# Swapping side chains on a minibinder for a phage tail assembly protein

The target, a phage tail assembly protein: MANEVSGAAGATSTSRVFELERPFEYRGARYHSLTAREPKVRDLREFLKNVDRDSIAAMEKVLSNLTEVDEKIIAEMSIPDFAVMKKWFEGFLKPMISDSED

The 89-residue starting binder: GPTKAELRRMLRAAERRQERVAQRARPVKRRYFRALAKFEARVAAGLNDEETRRIRRLARRLLKKLITLALQMFAILDIMIAIVVAINS

A model of the two together, with the target as the first chain:
């Protein structure tokens, strides 16, 4: 158990809870919300390795890693809920292309 | 509003545009990961010379270009999603 302390504190301090507009069921489990950690550089690089081949699949994989929920389960998410999480992830990409020089 | 046939034509056009952006992204992706690997190898060897710094700057430029292309693919994906929703409504 490498994360006993982080189970509560880590989730509230570095994670974001996404309340689903359309909760769904998968194999007897109901998903009302998903908790995603903020992406690290390695998550962005992994996404960038795959985005040119299948951008939907690349997004599903990164969300799967960030939420610790299987890709097949992520694929059952409603389109509006997927779009919310996609926009959140985009928010980490946009600053990386900003020119902050004065 | 647009017919389903018109929506399918719009979807095919968006798919073609997505593929054109992906085609532009592929060589940038290859160059970026190659430059990144060279930079990391030089850092692991303890180097911080002008060549190492040049490679770092190249990798940063390529990363920005790759992210820009990825965001373009996301914008086209938003359009494609809207068309699919409209077809199925």
């Amino acid at each position: 158990m490498a994360n006993e302390v982080s189970g509560a504190a880590g989730a509230t301090s570095t994670s974001r809870v996404f309340e689903l507009e359309r909760p769904f069921e998968y194999r007897g489990a109901r998903y009302h919300s998903l908790t995603a950690r903020e992406p690290k550089v390695r998550d962005l690089r992994e996404f960038l390795k795959n985005v040119d081949r299948d951008s939907i699949a690349a997004m599903e994989k990164v969300l799967s890693n960030l939420t610790e929920v299987d890709e097949k389960i992520i694929a059952e998410m409603s389109i509006p809920d997927f779009a919310v999480m996609k926009k959140w992830f985009e928010g980490f990409l946009k600053p990386m292309i900003s020119d902050s020089e004065d | 509003g647009p017919t389903k046939a018109e929506l399918r034509r719009m979807l095919r056009a968006a798919e073609r545009r997505q593929e054109r952006v992906a085609q532009r992204a592929r060589p940038v992706k290859r160059r970026y990961f190659r430059a990144l690997a060279k930079f990391e190898a030089r850092v692991a060897a303890g180097l911080n010379d002008e060549e190492t710094r040049r490679i770092r700057r190249l990798a940063r430029r390529l990363l920005k270009k790759l992210i820009t292309l990825a965001l373009q693919m996301f914008a086209i994906l938003d359009i494609m999603i809207a068309i699919v929703v409209a077809i199925n409504s």

The target's site is largely helical, mixing hydrophobic residues such as Phe47, Ile79 and Leu93 with charged ones. Binder helix 1 faces target Arg45, Lys49 and Asp52, while helix 2 lies along the hydrophobic surface.

All structures and binding outcomes here are computed, not measured. Each trial makes swaps in the incumbent, the best binder so far.

## 1. F74Y and L77I

Binder Phe74 sits against target Phe47, Met59, Lys86 and Glu90; binder Leu77 meets target Ile56 and Lys86. Predicted binding verdict: improved. Both swaps enter the incumbent.

Tyr74 gives up target Glu90 but reaches Val51 and hydrogen-bonds to the Ser55 backbone, while Ile77 keeps leucine's partners. The added hydroxyl may help, though this trial cannot separate the swaps.

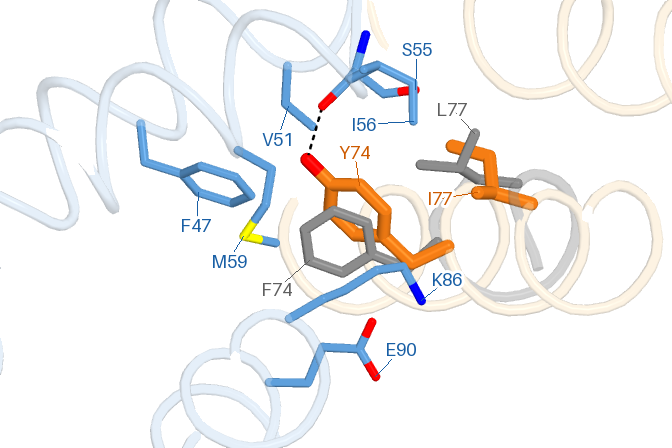
F74Y and L77I near target Phe47, Ser55 and Lys86, with old side chains gray, new ones orange and target residues blue. Only one of the repeated predictions is pictured each time, with dashes for its possible hydrogen bonds; the description keeps to bonds found in a majority of the models.

## 2. K64R and L71V

Binder Lys64 grazes the target's tail around Ile97; binder Leu71 rests on target Glu90, Leu93 and Lys94. Basically, the pair pushes predicted binding sharply downward.

Arg64 reaches target Ser100, and Val71 trades target Glu90 and Leu93 for Ile97. The shorter valine may leave a gap.

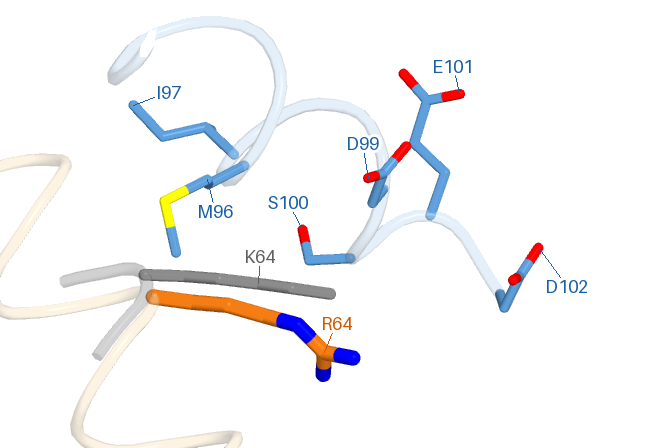
K64R beside target Met96, Ile97 and Ser100.

## 3. K29H and K64N

Binder Lys29 forms a salt bridge with target Asp52 and hydrogen-bonds to the Lys49 backbone; binder Lys64 skims the tail. The variant is a drop, predicted to bind far worse.

His29 and Asn64 both hydrogen-bond to target backbone, but Asp52 loses its salt bridges to binder positions 29 and 26. Mostly neutral histidine is plausibly a poor stand-in for lysine.

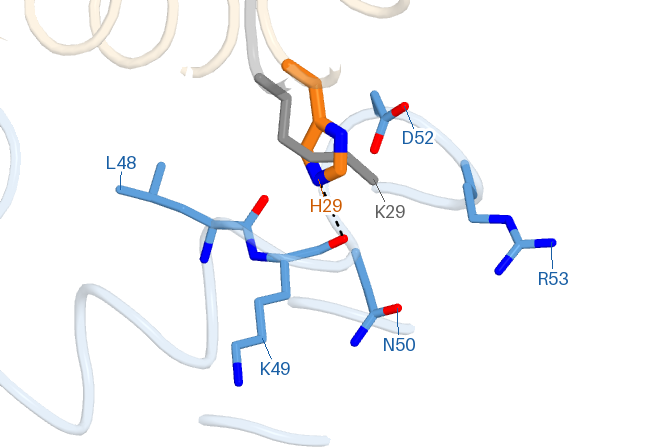
K29H beside target Leu48, Lys49 and Asp52.

## 4. A25D and K64Y

Binder Ala25 only brushes target Asp52, as binder Lys64 does the tail. Modelled binding verdict: worsened.

Asp25 presses its negative charge against target Asp52, and Tyr64 hardly reaches target Met96. Repulsion is a likely contributor.

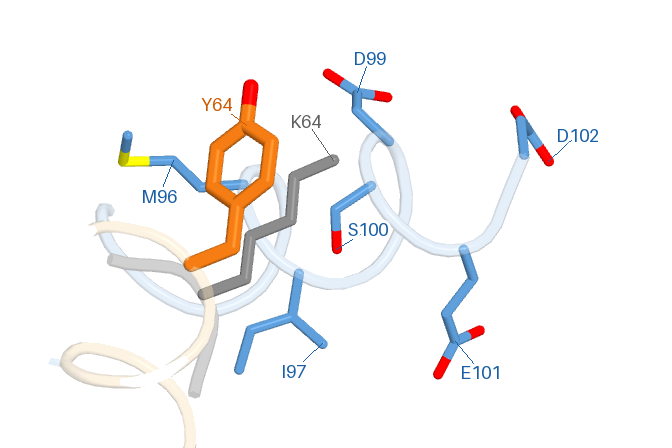
K64Y beside target Met96, Ile97 and Asp99.

## 5. L63K and L71Q

Binder Leu63 lightly contacts target Leu48 and Met96; binder Leu71 covers target Glu90, Leu93 and Lys94. Basically, these swaps send computed binding steeply downward.

Lys63 merely grazes target Leu48, and Gln71 retains only target Leu93. Polar groups probably suit this greasy stretch poorly.

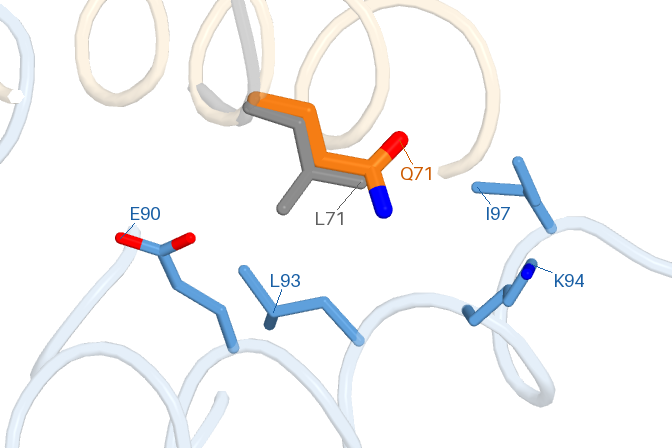
L71Q among target Glu90, Leu93 and Lys94.

## 6. L63M and L71I

The same binder leucines change, one near target Met96, the other on target Glu90, Leu93 and Lys94. This variant is a drop, expected to bind worse.

Met63 settles against target Met96, while Ile71 exchanges target Glu90 for Ile97. Both remain hydrophobic, so shape may be the problem.

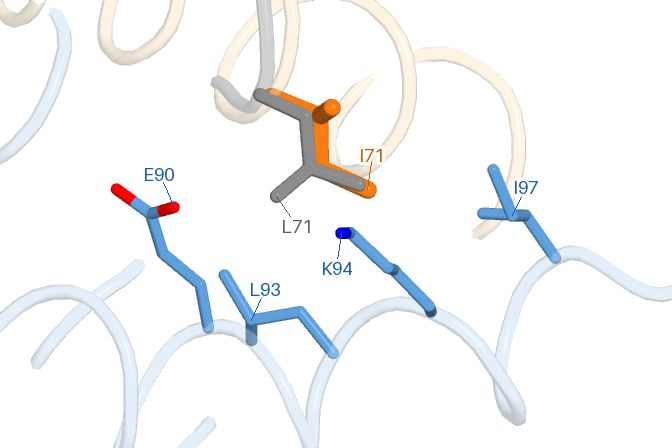
L71I among target Glu90, Leu93, Lys94 and Ile97.

## 7. F33D and T68F

Binder Phe33 leans on target Leu48 and Lys49; binder Thr68 just reaches target Ile97. Predicted binding verdict: roughly steady. The incumbent stays.

Asp33 has no lasting contact, and binder Arg26 loses its salt bridge, but Phe68 lies against target Ile97. The gain may offset the losses.

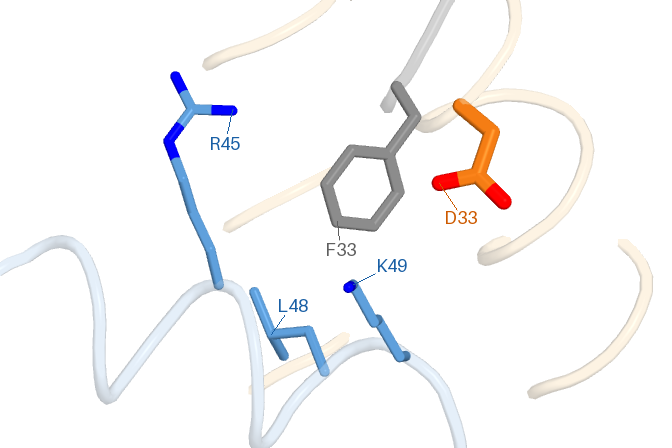
F33D near target Arg45, Leu48 and Lys49.

## 8. L71V

Binder Leu71, spanning target Glu90, Leu93 and Lys94, now changes alone. Basically, L71V pushes modelled binding far downward.

Val71 holds only target Lys94. This swap suffices for a large loss, probably because valine lacks leucine's reach and favors helices less.

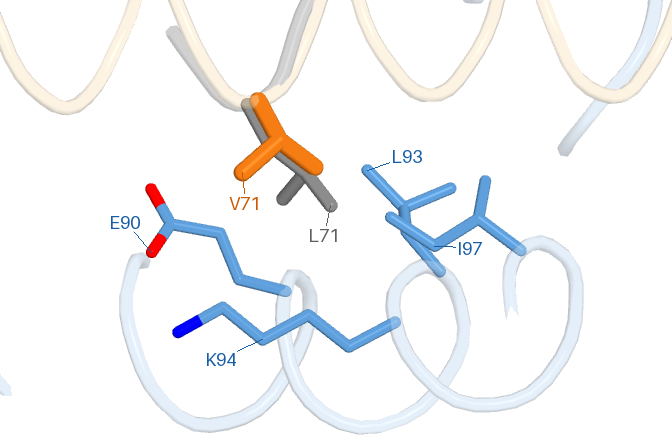
L71V facing target Glu90, Leu93 and Lys94.

## 9. I81L

Binder Ile81 touches target Ile79. The I81L variant is a keeper, predicted to bind better, and becomes the incumbent.

Leu81 adds target Phe82, and binder Val85 now meets target Ile79. Moving the side chain's branch outward appears to fit this hydrophobic patch better.

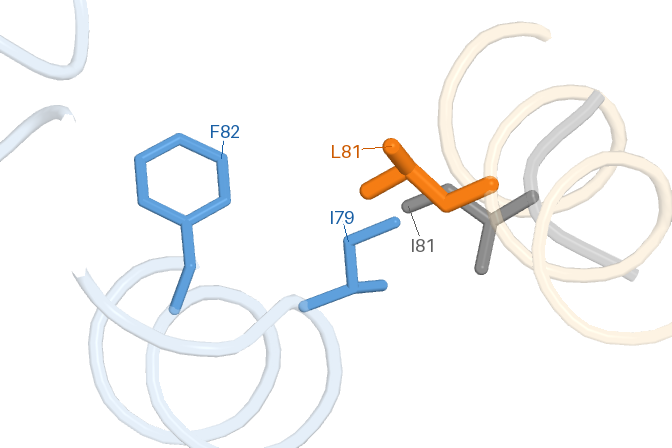
I81L beside target Ile79 and Phe82.

## 10. I77L

Binder Ile77 contacts target Ser55, Ile56 and Lys86. Computed binding verdict: about steady, so the incumbent keeps isoleucine.

Leu77 retains target Ile56 and Lys86, suggesting that either isomer covers them adequately.

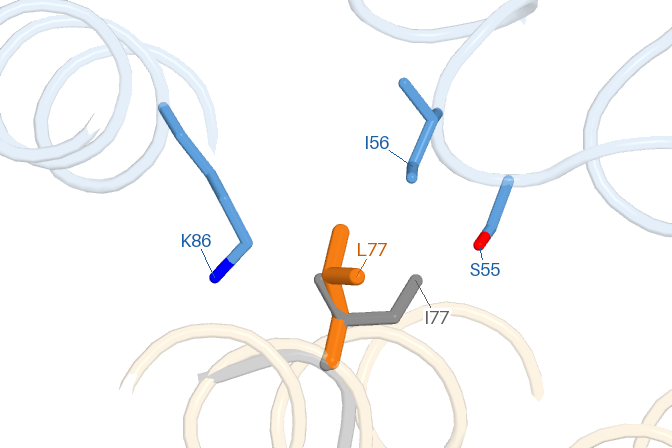
I77L beside target Ser55, Ile56 and Lys86.

## 11. A22E and L71V

Binder Ala22 lies against target Asp52, and binder Leu71 against target Glu90, Leu93 and Lys94. Basically, the combination drives predicted binding sharply downward.

Glu22 gains a hydrogen bond to target Ser55, but Val71 again keeps only target Lys94. Given trial 8, valine alone could explain the loss.

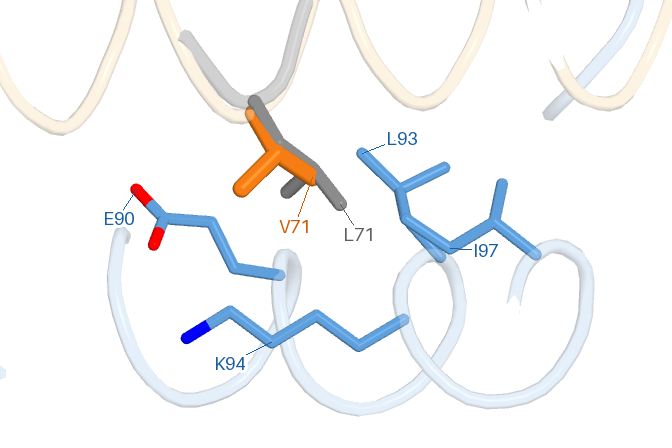
L71V near target Glu90, Leu93, Lys94 and Ile97.

## 12. I67Y and I77Y

Binder Ile67 nestles among target Leu93, Met96 and Ile97; binder Ile77 meets target Ser55, Ile56 and Lys86. The double-tyrosine variant is a drop, modelled to bind far worse.

Tyr67 adds target Leu48 and Tyr77 loses target Ser55, while the contacts gained in trial 9 disappear. The bulky rings may shift helix 2.

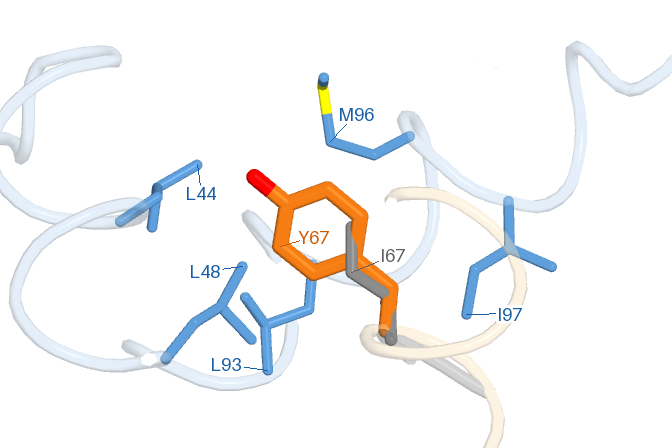
I67Y among target Leu48, Leu93, Met96 and Ile97.

## 13. A70I and L71S

Binder Ala70 touches target Val51; its neighbor Leu71 covers target Glu90, Leu93 and Lys94. Predicted binding verdict: worsened.

Ile70 adds target Phe47, while small, polar Ser71 makes no stable contact. Ile70 may cushion the loss, but the contacts don't establish why this fares less badly than L71V.

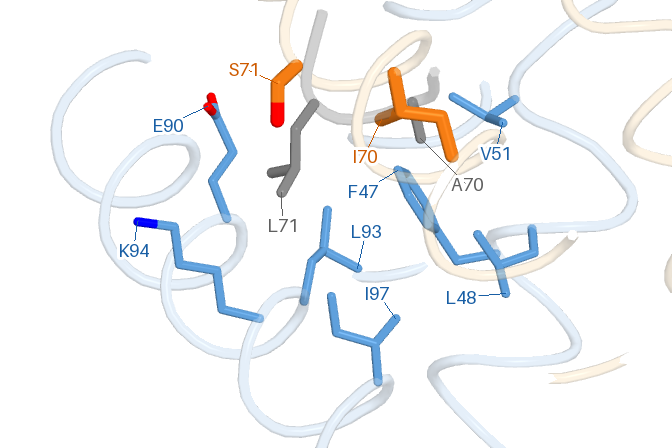
A70I and L71S near target Phe47, Val51 and Leu93.

## 14. M73W and V85L

Binder Met73 rests on target Val51, and binder Val85 on target Ile79. Basically, these swaps push expected binding a long way down.

Trp73 hydrogen-bonds to target Ser55 and Leu85 reaches target Pro80. However, binder Ala70 and Leu81 part from target Val51 and Phe82, respectively, hinting that the added bulk disturbs neighboring packing.

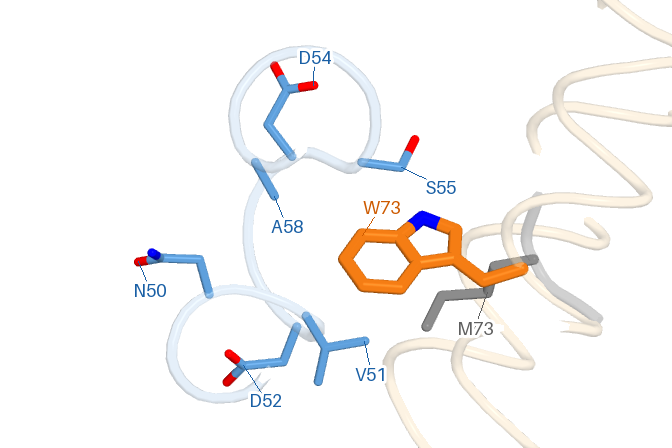
M73W near target Val51, Asp52 and Ser55.

## 15. R57H and I67P

Binder Arg57 has no consistent target partner; binder Ile67 meets target Leu93, Met96 and Ile97. The variant is a drop, with far weaker predicted binding.

His57 stays unengaged, Pro67 loses target Leu93, and binder Glu40 loses its salt bridge to target Arg45. Proline cannot donate a backbone hydrogen bond and probably distorts helix 2.

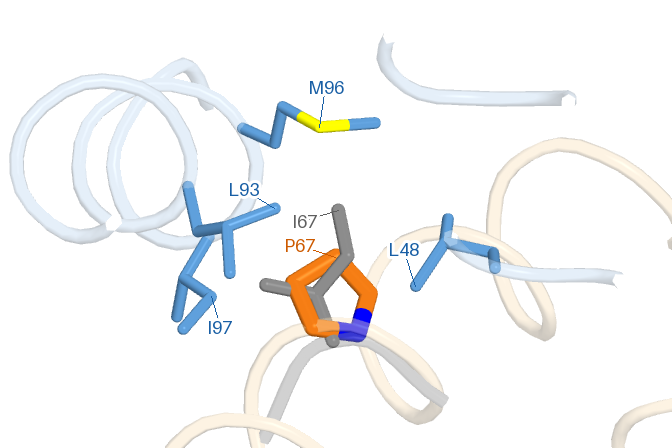
I67P among target Leu48, Leu93, Met96 and Ile97.

## 16. Y74L and I77L

Binder Tyr74 contacts target Phe47, Val51, Ser55, Met59, Lys86 and, in this incumbent, Glu90; binder Ile77 meets target Ser55, Ile56 and Lys86. Modelled binding verdict: improved. Both swaps are kept.

Leu74 gives up target Val51 and Ser55, including the hydrogen bond, while Leu77 keeps isoleucine's partners. Since I77L alone changes little, Y74L likely supplies the gain. The contacts don't explain it, though leucine may simply fit with less strain.

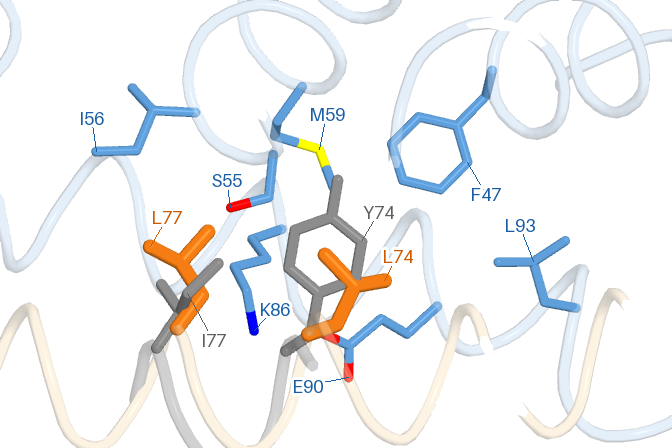
Y74L and I77L near target Phe47, Ile56, Met59 and Lys86.

## The resulting design

The best binder overall comes from trial 16: GPTKAELRRMLRAAERRQERVAQRARPVKRRYFRALAKFEARVAAGLNDEETRRIRRLARRLLKKLITLALQMLAILDIMLAIVVAINS

It differs from the start by F74L and I81L, with position 77 back to leucine. It is predicted to bind far better than the start, through a confidently modelled interface.

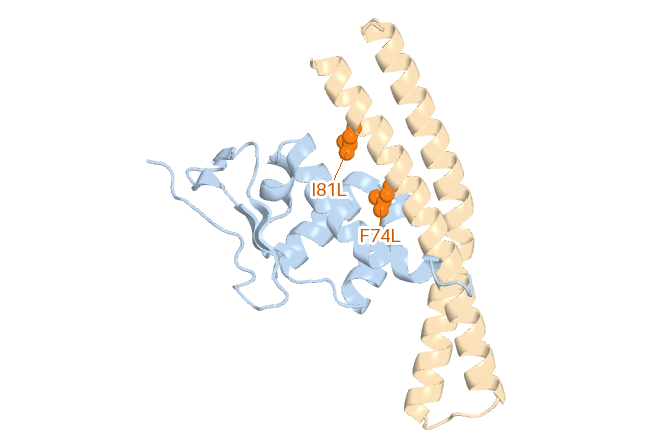
The whole final complex, with the target pale blue, the binder pale orange and side chains that differ from the start as orange spheres.

## What this target wants

The predictions favor medium-sized aliphatic side chains along binder helix 2: Leu71 against target Glu90, Leu93 and Lys94; Leu74 against target Phe47 and Met59; and Leu81 against target Ile79 and Phe82. Binder position 77 accepts leucine or isoleucine. Paired swaps give less direct support for keeping binder Ile67 and Met73, and for the positive Arg26 and Lys29 beside target Asp52.

Above all, the predictions favor leaving binder Leu71 alone, since every variant replacing it fares worse. More tentatively, they argue against an acid at binder position 25, proline within helix 2, and large aromatics at 67, 73 or 77, where a new contact can come at the expense of the neighbors' fit.